The binder, a nanobody, covers a patch of strands and loops on a cupin type-2 domain-containing protein from Candidatus Jidaibacter acanthamoeba. Aromatic and aliphatic side chains lie there beside a proline-containing loop and an exposed glutamate.

Target: MMIVKRLENQEFKYEYGCLFRRLMPWEGTAKTSWGSGWVKLAPGEFTTPHNHSMSEIFIIISGQGTMTIGSDYTEVGKGDLIFIDANKTHHIRNTNANELLEVICIWWNN

Starting nanobody: DVQLQESGGGLVQAGGSLRLSCAASGSISSLYLLGWWRQAPGKEREFVARITNQGDTRLADSVKGRFTISIDSAENTLALQMNRLKPEDTAVYYCFAFRNRLYWGQGTQVTVSS

Predicted complex (target, then binder):
């Protein structure tokens, strides 16, 4: 049986200062030790700085911004892959006035 | 498509107040967020405030405590209440909204005289 979750029947909701859609896992799929989400940031928005015990990867799928991990920061853009180690405070900011910053995030327990 | 029209701009003395409104062509409840940006002469456009469809607000540090952003669902409008205005608040104020893409209004002039 094919399992498909359509975008038109799924809302994005605000979490951590960004528009967020949880991807994996969802009901009827395999249980996993990892999760994933789709983040959208309007111009001038930034994710709430936070940390967690999970490791995480951000994949920039559209737009550009500034990624901050601890005291380090750099500009990031489409196609970039960002590794966030466990317990590192982090956030990403949309620095473009004219387009969304879109990120796929994947996180997992160590 | 979403069409946005600002109103309420004008000339005001420093220390005064002004209320901007932004009318949307579709239901405001279908939008993820709305907000305001401004552009002073010779400056780059800067963020002022935004409000989400869940009522969460963010304001720029330069206007925090003086400006309030709100949605009137019955009137289908976004508002920006601007108090204790300063000459530095002089700018064209743009309404913006996000649903499937970004939508911008044409702007309204706010001039604060000393």
């Amino acid at each position: 049986m094919m399992i498909v979750k359509r975008l038109e029947n799924q809302e994005f909701k605000y979490e951590y200062g960004c528009l967020f859609r949880r991807l994996m896992p969802w009901e009827g799929t395999a249980k996993t030790s990892w999760g994933s989400g789709w983040v959208k940031l309007a111009p001038g928005e930034f994710t709430t700085p936070h940390n967690h015990s999970m490791s995480e990867i951000f994949i920039i799928i559209s737009g550009q911004g500034t990624m901050t991990i601890g005291s380090d920061y750099t500009e990031v853009g489409k196609g970039d892959l960002i590794f966030i180690d466990a317990n590192k405070t982090h956030h990403i900011r949309n620095t473009n006035a004219n387009e969304l910053l879109e990120v796929i995030c994947i996180w997992w327990n160590n | 498509d979403v069409q946005l029209q600002e109103s309420g701009g004008g000339l005001v003395q420093a220390g005064g107040s002004l209320r901007l409104s932004c009318a949307a062509s579709g239901s405001i409840s279908s939008l993820y967020l709305l907000g305001w940006w401004r552009q002073a002469p010779g400056k780059e456009r800067e963020f002022v405030a935004r409000i989400t469809n869940q009522g969460d607000t963010r304001l720029a540090d330069s206007v925090k405590g003086r400006f309030t952003i709100s949605i009137d669902s019955a009137e289908n409008t976004l508002a920006l209440q601007m108090n204790r205005l300063k000459p530095e608040d002089t700018a064209v104020y743009y309404c913006f909204a996000f649903r499937n893409r970004l939508y911008w209004g044409q702007g309204t002039q706010v001039t604060v005289s000393s």

Numbering is sequential along each chain, not by an antibody scheme. All structures and binding effects here are computed predictions, not experimental findings. Each variant is built on the working design, the best so far, and compared with it.

## Variant 1: Y32→F

Binder Y32, in CDR1, rests against target F12 and L19. With Y32→F included, the binder is predicted to outbind the starting design. The ring now lies on target Y14 and L19, and losing its hydroxyl probably suits this greasy spot. Elsewhere, binder R58 trades a backbone hydrogen bond from target F46 to G44 and gains a salt bridge to E45, though it nears the like-charged R93. The swap is carried forward.

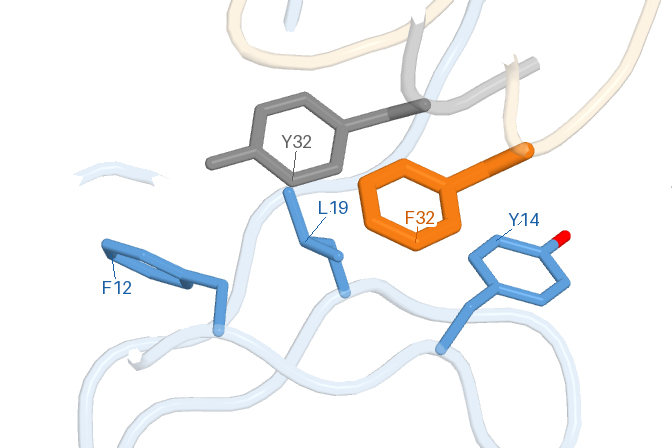
Y32→F beside target F12, Y14 and L19, with the old side chain gray, the new one orange and the target's residues blue. Only one of the repeated predictions is pictured each time, with dashes for its possible hydrogen bonds; a bond that most other predictions lack is treated as absent in the text.

## Variant 2: F32→W, L102→F

Binder F32 contacts target Y14 and L19, while L102, in CDR3, sits against target P43, E99 and L100. Swapped into the working design, F32→W and L102→F severely impair predicted binding. No reliable pose emerges. Both swaps add bulk, so crowding at either site is plausible.

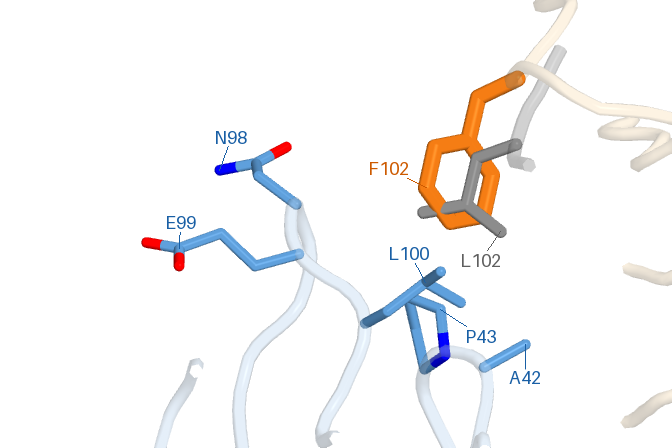
L102→F with target P43, E99 and L100.

## Variant 3: L33→D, N100→D

Binder L33, in CDR1, touches target Y14 and E45, and N100, in CDR3, hydrogen-bonds through its backbone to target K40. Where both become aspartate, predicted affinity falls steeply. The binder cannot be placed with confidence. A carboxylate at 33 would face an aromatic ring and another acid, a likely penalty, though the swap at 100 may also contribute.

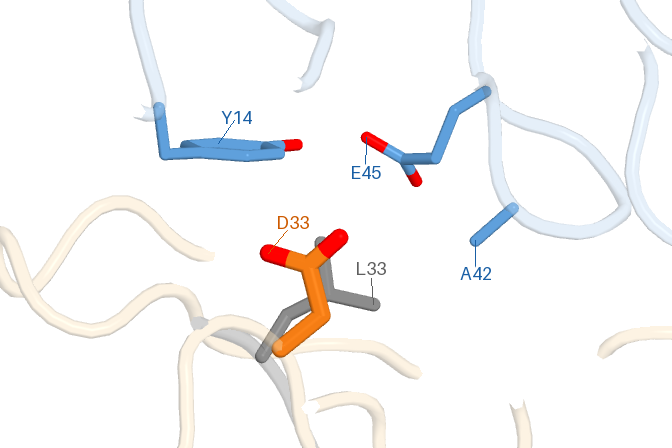
L33→D near target Y14, A42 and E45, overlaid on the working design's pose.

## Variant 4: L33→M, T52→I

Binder L33 lies against target Y14 and E45, while T52, in CDR2, only grazes Y14. I'd call L33→M with T52→I neutral for predicted binding. M33 keeps the leucine's partners and adds target A42, and I52 settles onto Y14, but binder F98 loses that ring. The gains and the loss may cancel, and neither swap is kept.

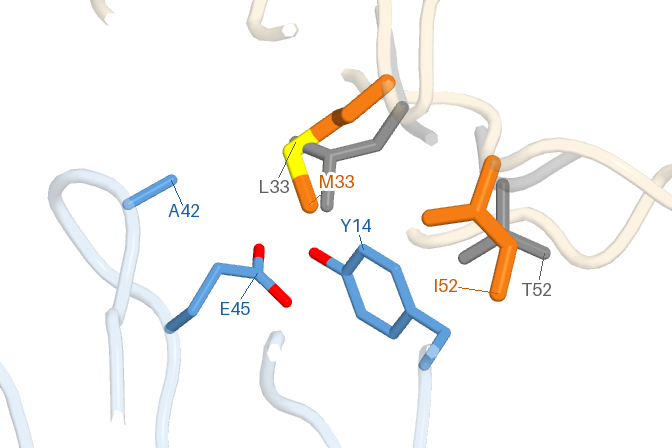
L33→M and T52→I around target Y14, A42 and E45.

## Variant 5: F98→L

Binder F98, in CDR3, spans target Y14, L19, A42 and L100. The F98→L variant's modelled grip is about as tight as before. The leucine retains only target L100, while binder L33 picks up target A42 and T52 picks up Y14. Neighbors seem able to compensate, so an aromatic ring looks dispensable here. The working design keeps F98.

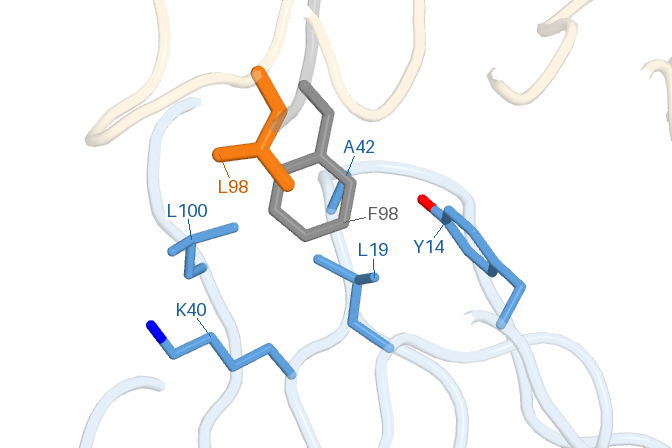
F98→L among target Y14, L19, A42 and L100.

## Variant 6: F98→A

The same phenylalanine, with its four hydrophobic partners, is now cut back to a methyl group. Variant F98→A is predicted to be affinity-lowering. Alanine just brushes target A42, and binder L33 loses target Y14. Given the leucine result, this position probably needs a certain nonpolar volume. F98 stays.

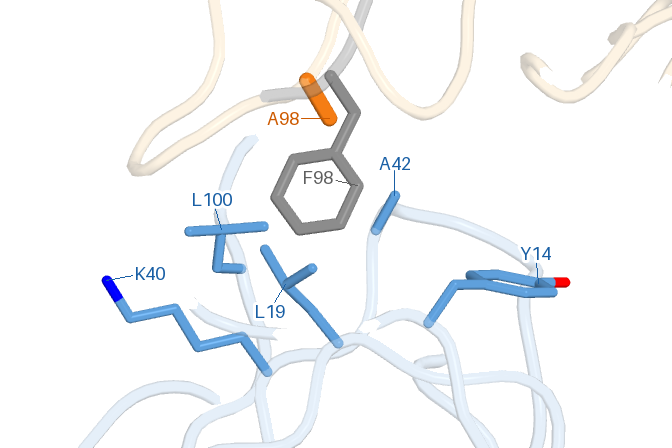
F98→A among target Y14, L19, A42 and L100.

## Variant 7: N100→Y, R101→K

Binder N100 offers only its backbone hydrogen bond to target K40, and R101 skims target L100. As long as N100→Y and R101→K are included, the binder is expected to outbind the working design. Y100 lies against target N9 and L19 and hydrogen-bonds to the N9 backbone, whereas K101 makes no lasting contact. The tyrosine's added reach is the likelier cause, though it is not tested alone. Both swaps are carried forward.

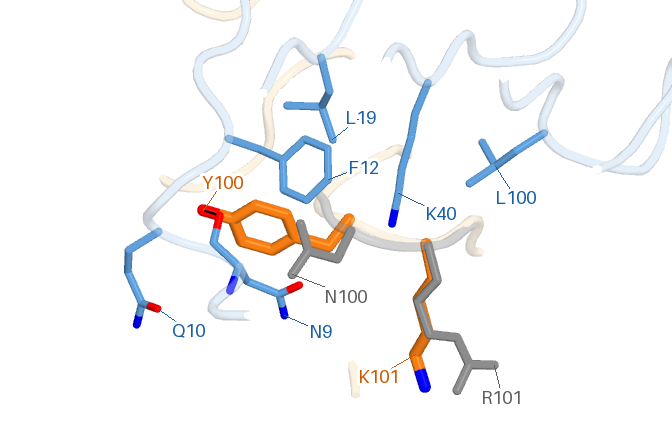
N100→Y and R101→K with target N9, L19, K40 and L100.

## Variant 8: F32→N, L33→V, Y100→D

Binder F32 and L33 share target Y14, and Y100 covers target N9 and L19. Together, F32→N, L33→V and Y100→D badly impair predicted binding. No trustworthy pose is found. Replacing two rings with small polar groups and shortening the leucine presumably removes too much nonpolar surface.

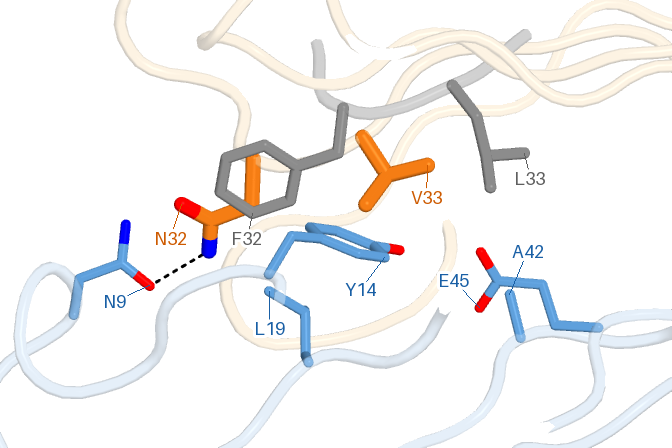
F32→N and L33→V near target Y14, L19 and E45.

## Variant 9: F98→Y, Y100→K, L102→N

These three CDR3 residues together cover target N9, Y14, L19, A42, P43, E99 and L100. Where F98→Y, Y100→K and L102→N are made, computed affinity drops sharply. The binder's placement becomes uncertain. Each swap adds polarity against a largely nonpolar surface, which may be costly to bury.

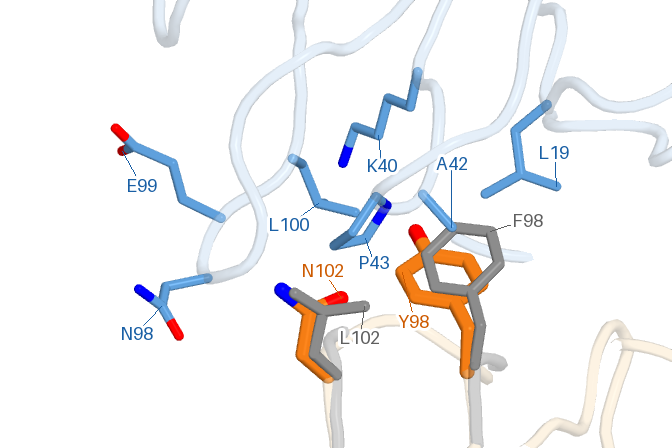
F98→Y and L102→N near target L19, A42, P43 and L100, overlaid on the working design's pose.

## Variant 10: F98→S, Y100→F

Binder F98 fills the space by target Y14, L19, A42 and L100, and Y100 hydrogen-bonds to the target's N9 backbone. I'd call F98→S with Y100→F a heavy loser for predicted binding. Serine hardly reaches target A42 and L100, while F100 keeps N9 but loses L19 and the hydrogen bond. The alanine result makes the small serine suspect, though the missing hydroxyl at 100 could add to the damage.

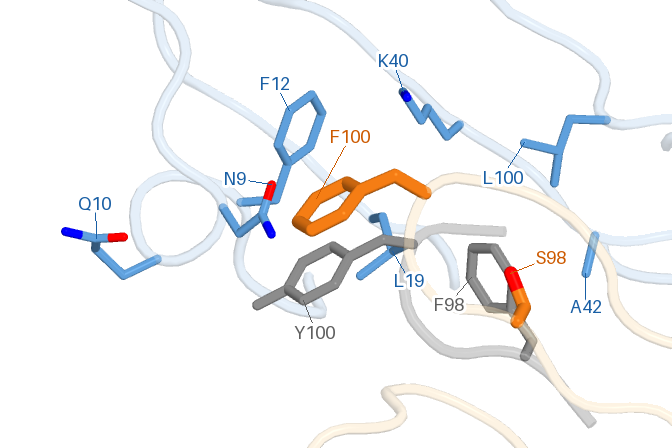
F98→S and Y100→F with target N9, L19, A42 and L100.

## Variant 11: R50→N, Y100→F

Binder R50, in CDR2, forms a salt bridge with target E45, and Y100 rests on target N9 and L19. With R50→N and Y100→F, the modelled grip is far looser than before. There is no dependable pose. Asparagine has neither the charge nor the length to replace arginine, but its effect cannot be separated from that of F100.

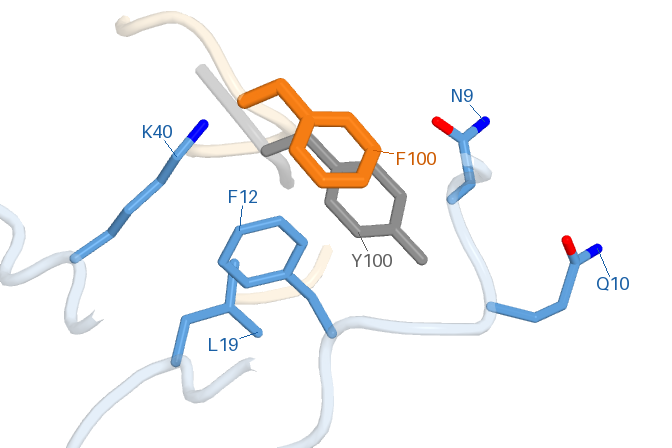
Y100→F beside target N9, F12 and L19.

## Variant 12: R50→K, Y100→H, L102→V

Binder R50 pairs with target E45, Y100 meets N9 and L19, and L102 leans on P43, E99 and L100. The variant with R50→K, Y100→H and L102→V is predicted to be strongly affinity-lowering. No convincing pose results. The swaps look conservative, but each shortens a contacting side chain, so reach may matter as much as chemical class.

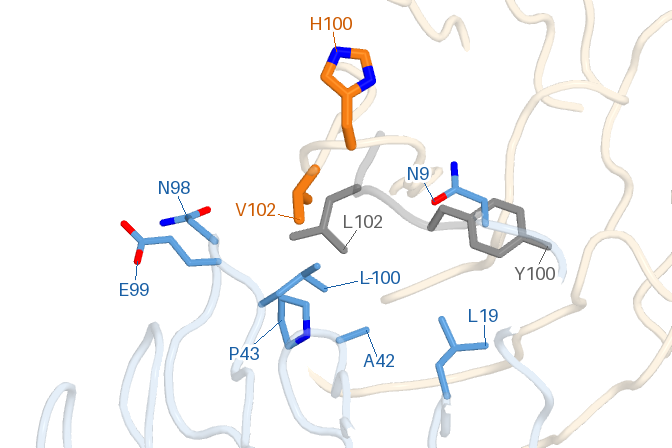
Y100→H and L102→V with target N9, L19, P43 and L100.

## Variant 13: F98→Q, Y100→R

Binder F98 and Y100 both touch target L19, with F98 also on Y14, A42 and L100. Carrying F98→Q and Y100→R, the binder is expected to underperform the working design by a wide margin. Q98 holds only target L100. R100 reaches target L7 and hydrogen-bonds to N9 and, through its backbone, to K40. Neither covers L19, and the polar contacts apparently cannot replace the lost hydrophobic burial.

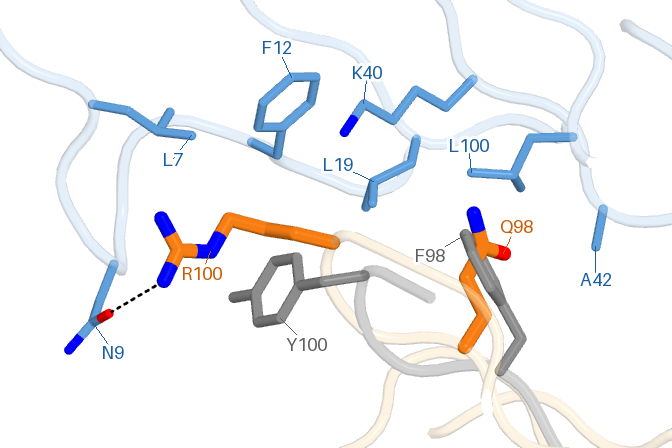
F98→Q and Y100→R with target L7, N9, L19, K40 and L100.

## Variant 14: L33→F, R50→G, F98→L

Binder L33 and R50 both meet target E45, and L33 shares target Y14 with F98. Swapped in together, L33→F, R50→G and F98→L greatly impair predicted binding. F33 and L98 keep some packing, but neither touches Y14. G50 makes no steady contact, and binder R58 also lets go of target G44 and E45. Since F98→L alone is neutral, I suspect the loss of both salt bridges, perhaps compounded by the bulkier F33.

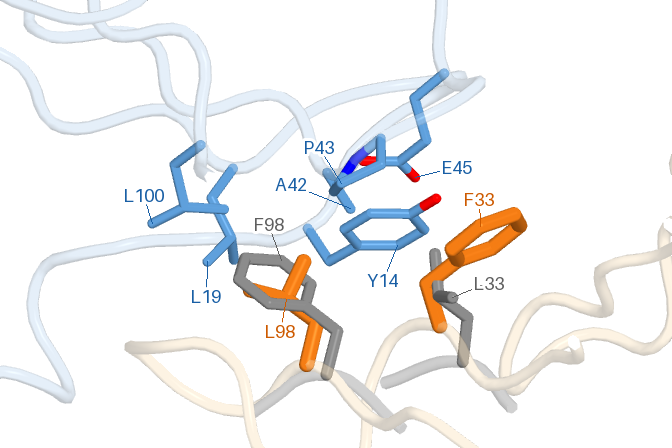
L33→F and F98→L among target Y14, L19, A42 and E45.

## Variant 15: R58→K, F98→L, L102→Y

Binder R58, in CDR2, engages target G44, E45 and F46, while F98 and L102 flank target L100. Where R58→K, F98→L and L102→Y are made, predicted affinity plunges. The pose is too uncertain to read. Lysine may not reproduce arginine's multiple contacts, or a ring may not fit at 102, as variant 2 also suggests.

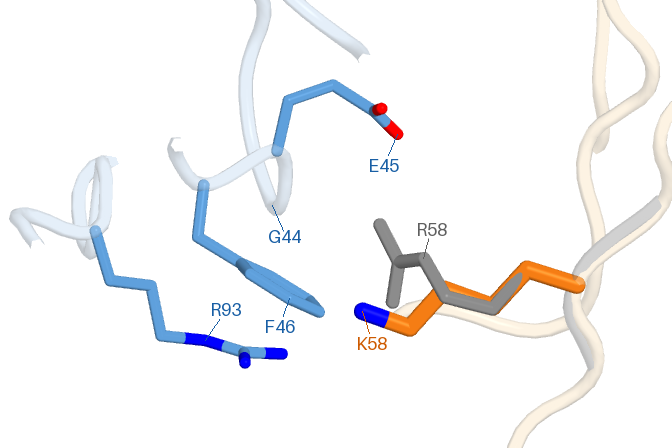
R58→K near target G44, E45, F46 and R93, overlaid on the working design's pose.

## Variant 16: F32→Q, Y100→N

Binder F32 sits on target Y14 and L19, and Y100 on N9 and L19. I'd call F32→Q with Y100→N a major loser for predicted binding. No pose is well supported. Earlier working designs carry N100 and still dock, which points toward the polar glutamine, or the loss of both rings at once.

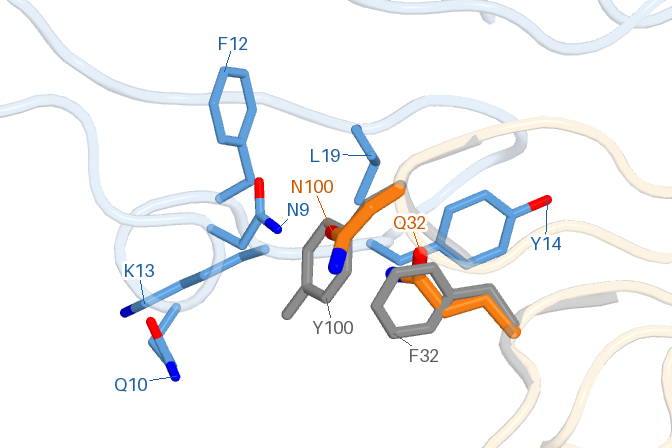
F32→Q and Y100→N near target N9, F12, Y14 and L19, overlaid on the working design's pose.

## Variant 17: N53→S, F96→M, F98→L

Binder N53, in CDR2, and F96, in CDR3, have no stable target contact, while F98 touches target Y14, L19, A42 and L100. With N53→S, F96→M and F98→L, the modelled grip is tighter than before. S53 stays off the target, M96 reaches target P43, and L98 lies on Y14 and L19. Binder Y100 gains target F12 and a backbone hydrogen bond to K40, and binder W104 hydrogen-bonds to the backbone of target N98. The flexible methionine may let CDR3 seat more closely, but the credit belongs to the set, and all three are kept.

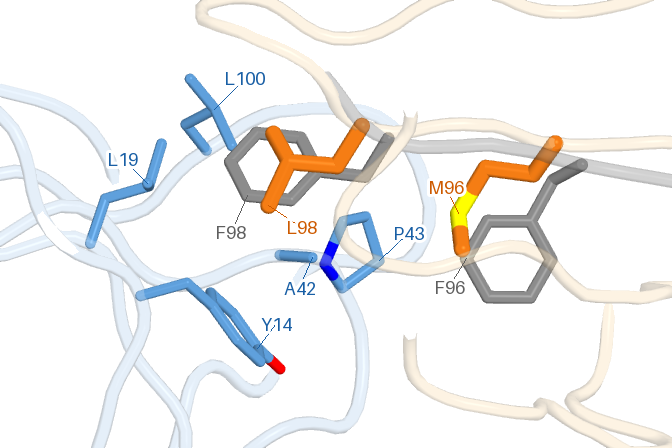
F96→M and F98→L with target Y14, L19, A42 and P43.

## What the target wants

Variant 17 is the best design overall, carrying Y32→F, N53→S, F96→M, F98→L, N100→Y and R101→K. It is predicted to bind far better than the starting nanobody, with moderate confidence in the modelled interface.

Final nanobody: DVQLQESGGGLVQAGGSLRLSCAASGSISSLFLLGWWRQAPGKEREFVARITSQGDTRLADSVKGRFTISIDSAENTLALQMNRLKPEDTAVYYCMALRYKLYWGQGTQVTVSS

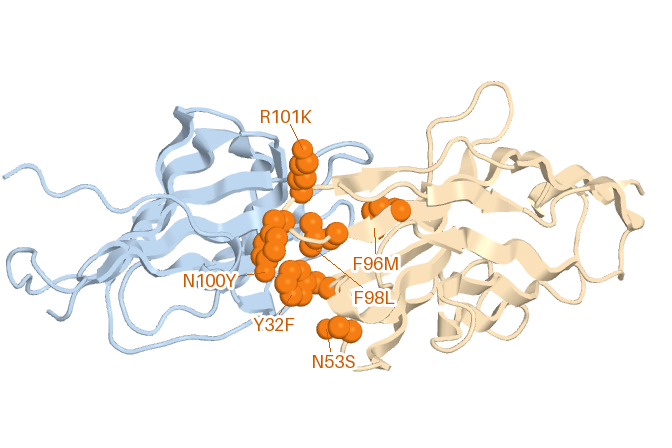
The whole final complex, with the target pale blue, the binder pale orange and side chains that differ from the start as orange spheres.

The predictions favor hydrophobic cover over target Y14 and L19: phenylalanine at binder position 32, leucine or methionine at 33, and leucine or phenylalanine at 98. They favor tyrosine at binder 100, reaching target N9, Q10 and F12. Around target P43, the best design uses methionine at 96, leucine at 102 and the untested framework W37. Arginines at binder 50 and 58 pair with target E45, and every variant replacing either is predicted to bind far worse.

The predictions disfavor small or polar residues at binder 98, polar ones at 32, acids at 33 or 100, and departures from leucine at 102. Of these, only alanine at 98 is tested alone, so the other warnings rest on combined swaps.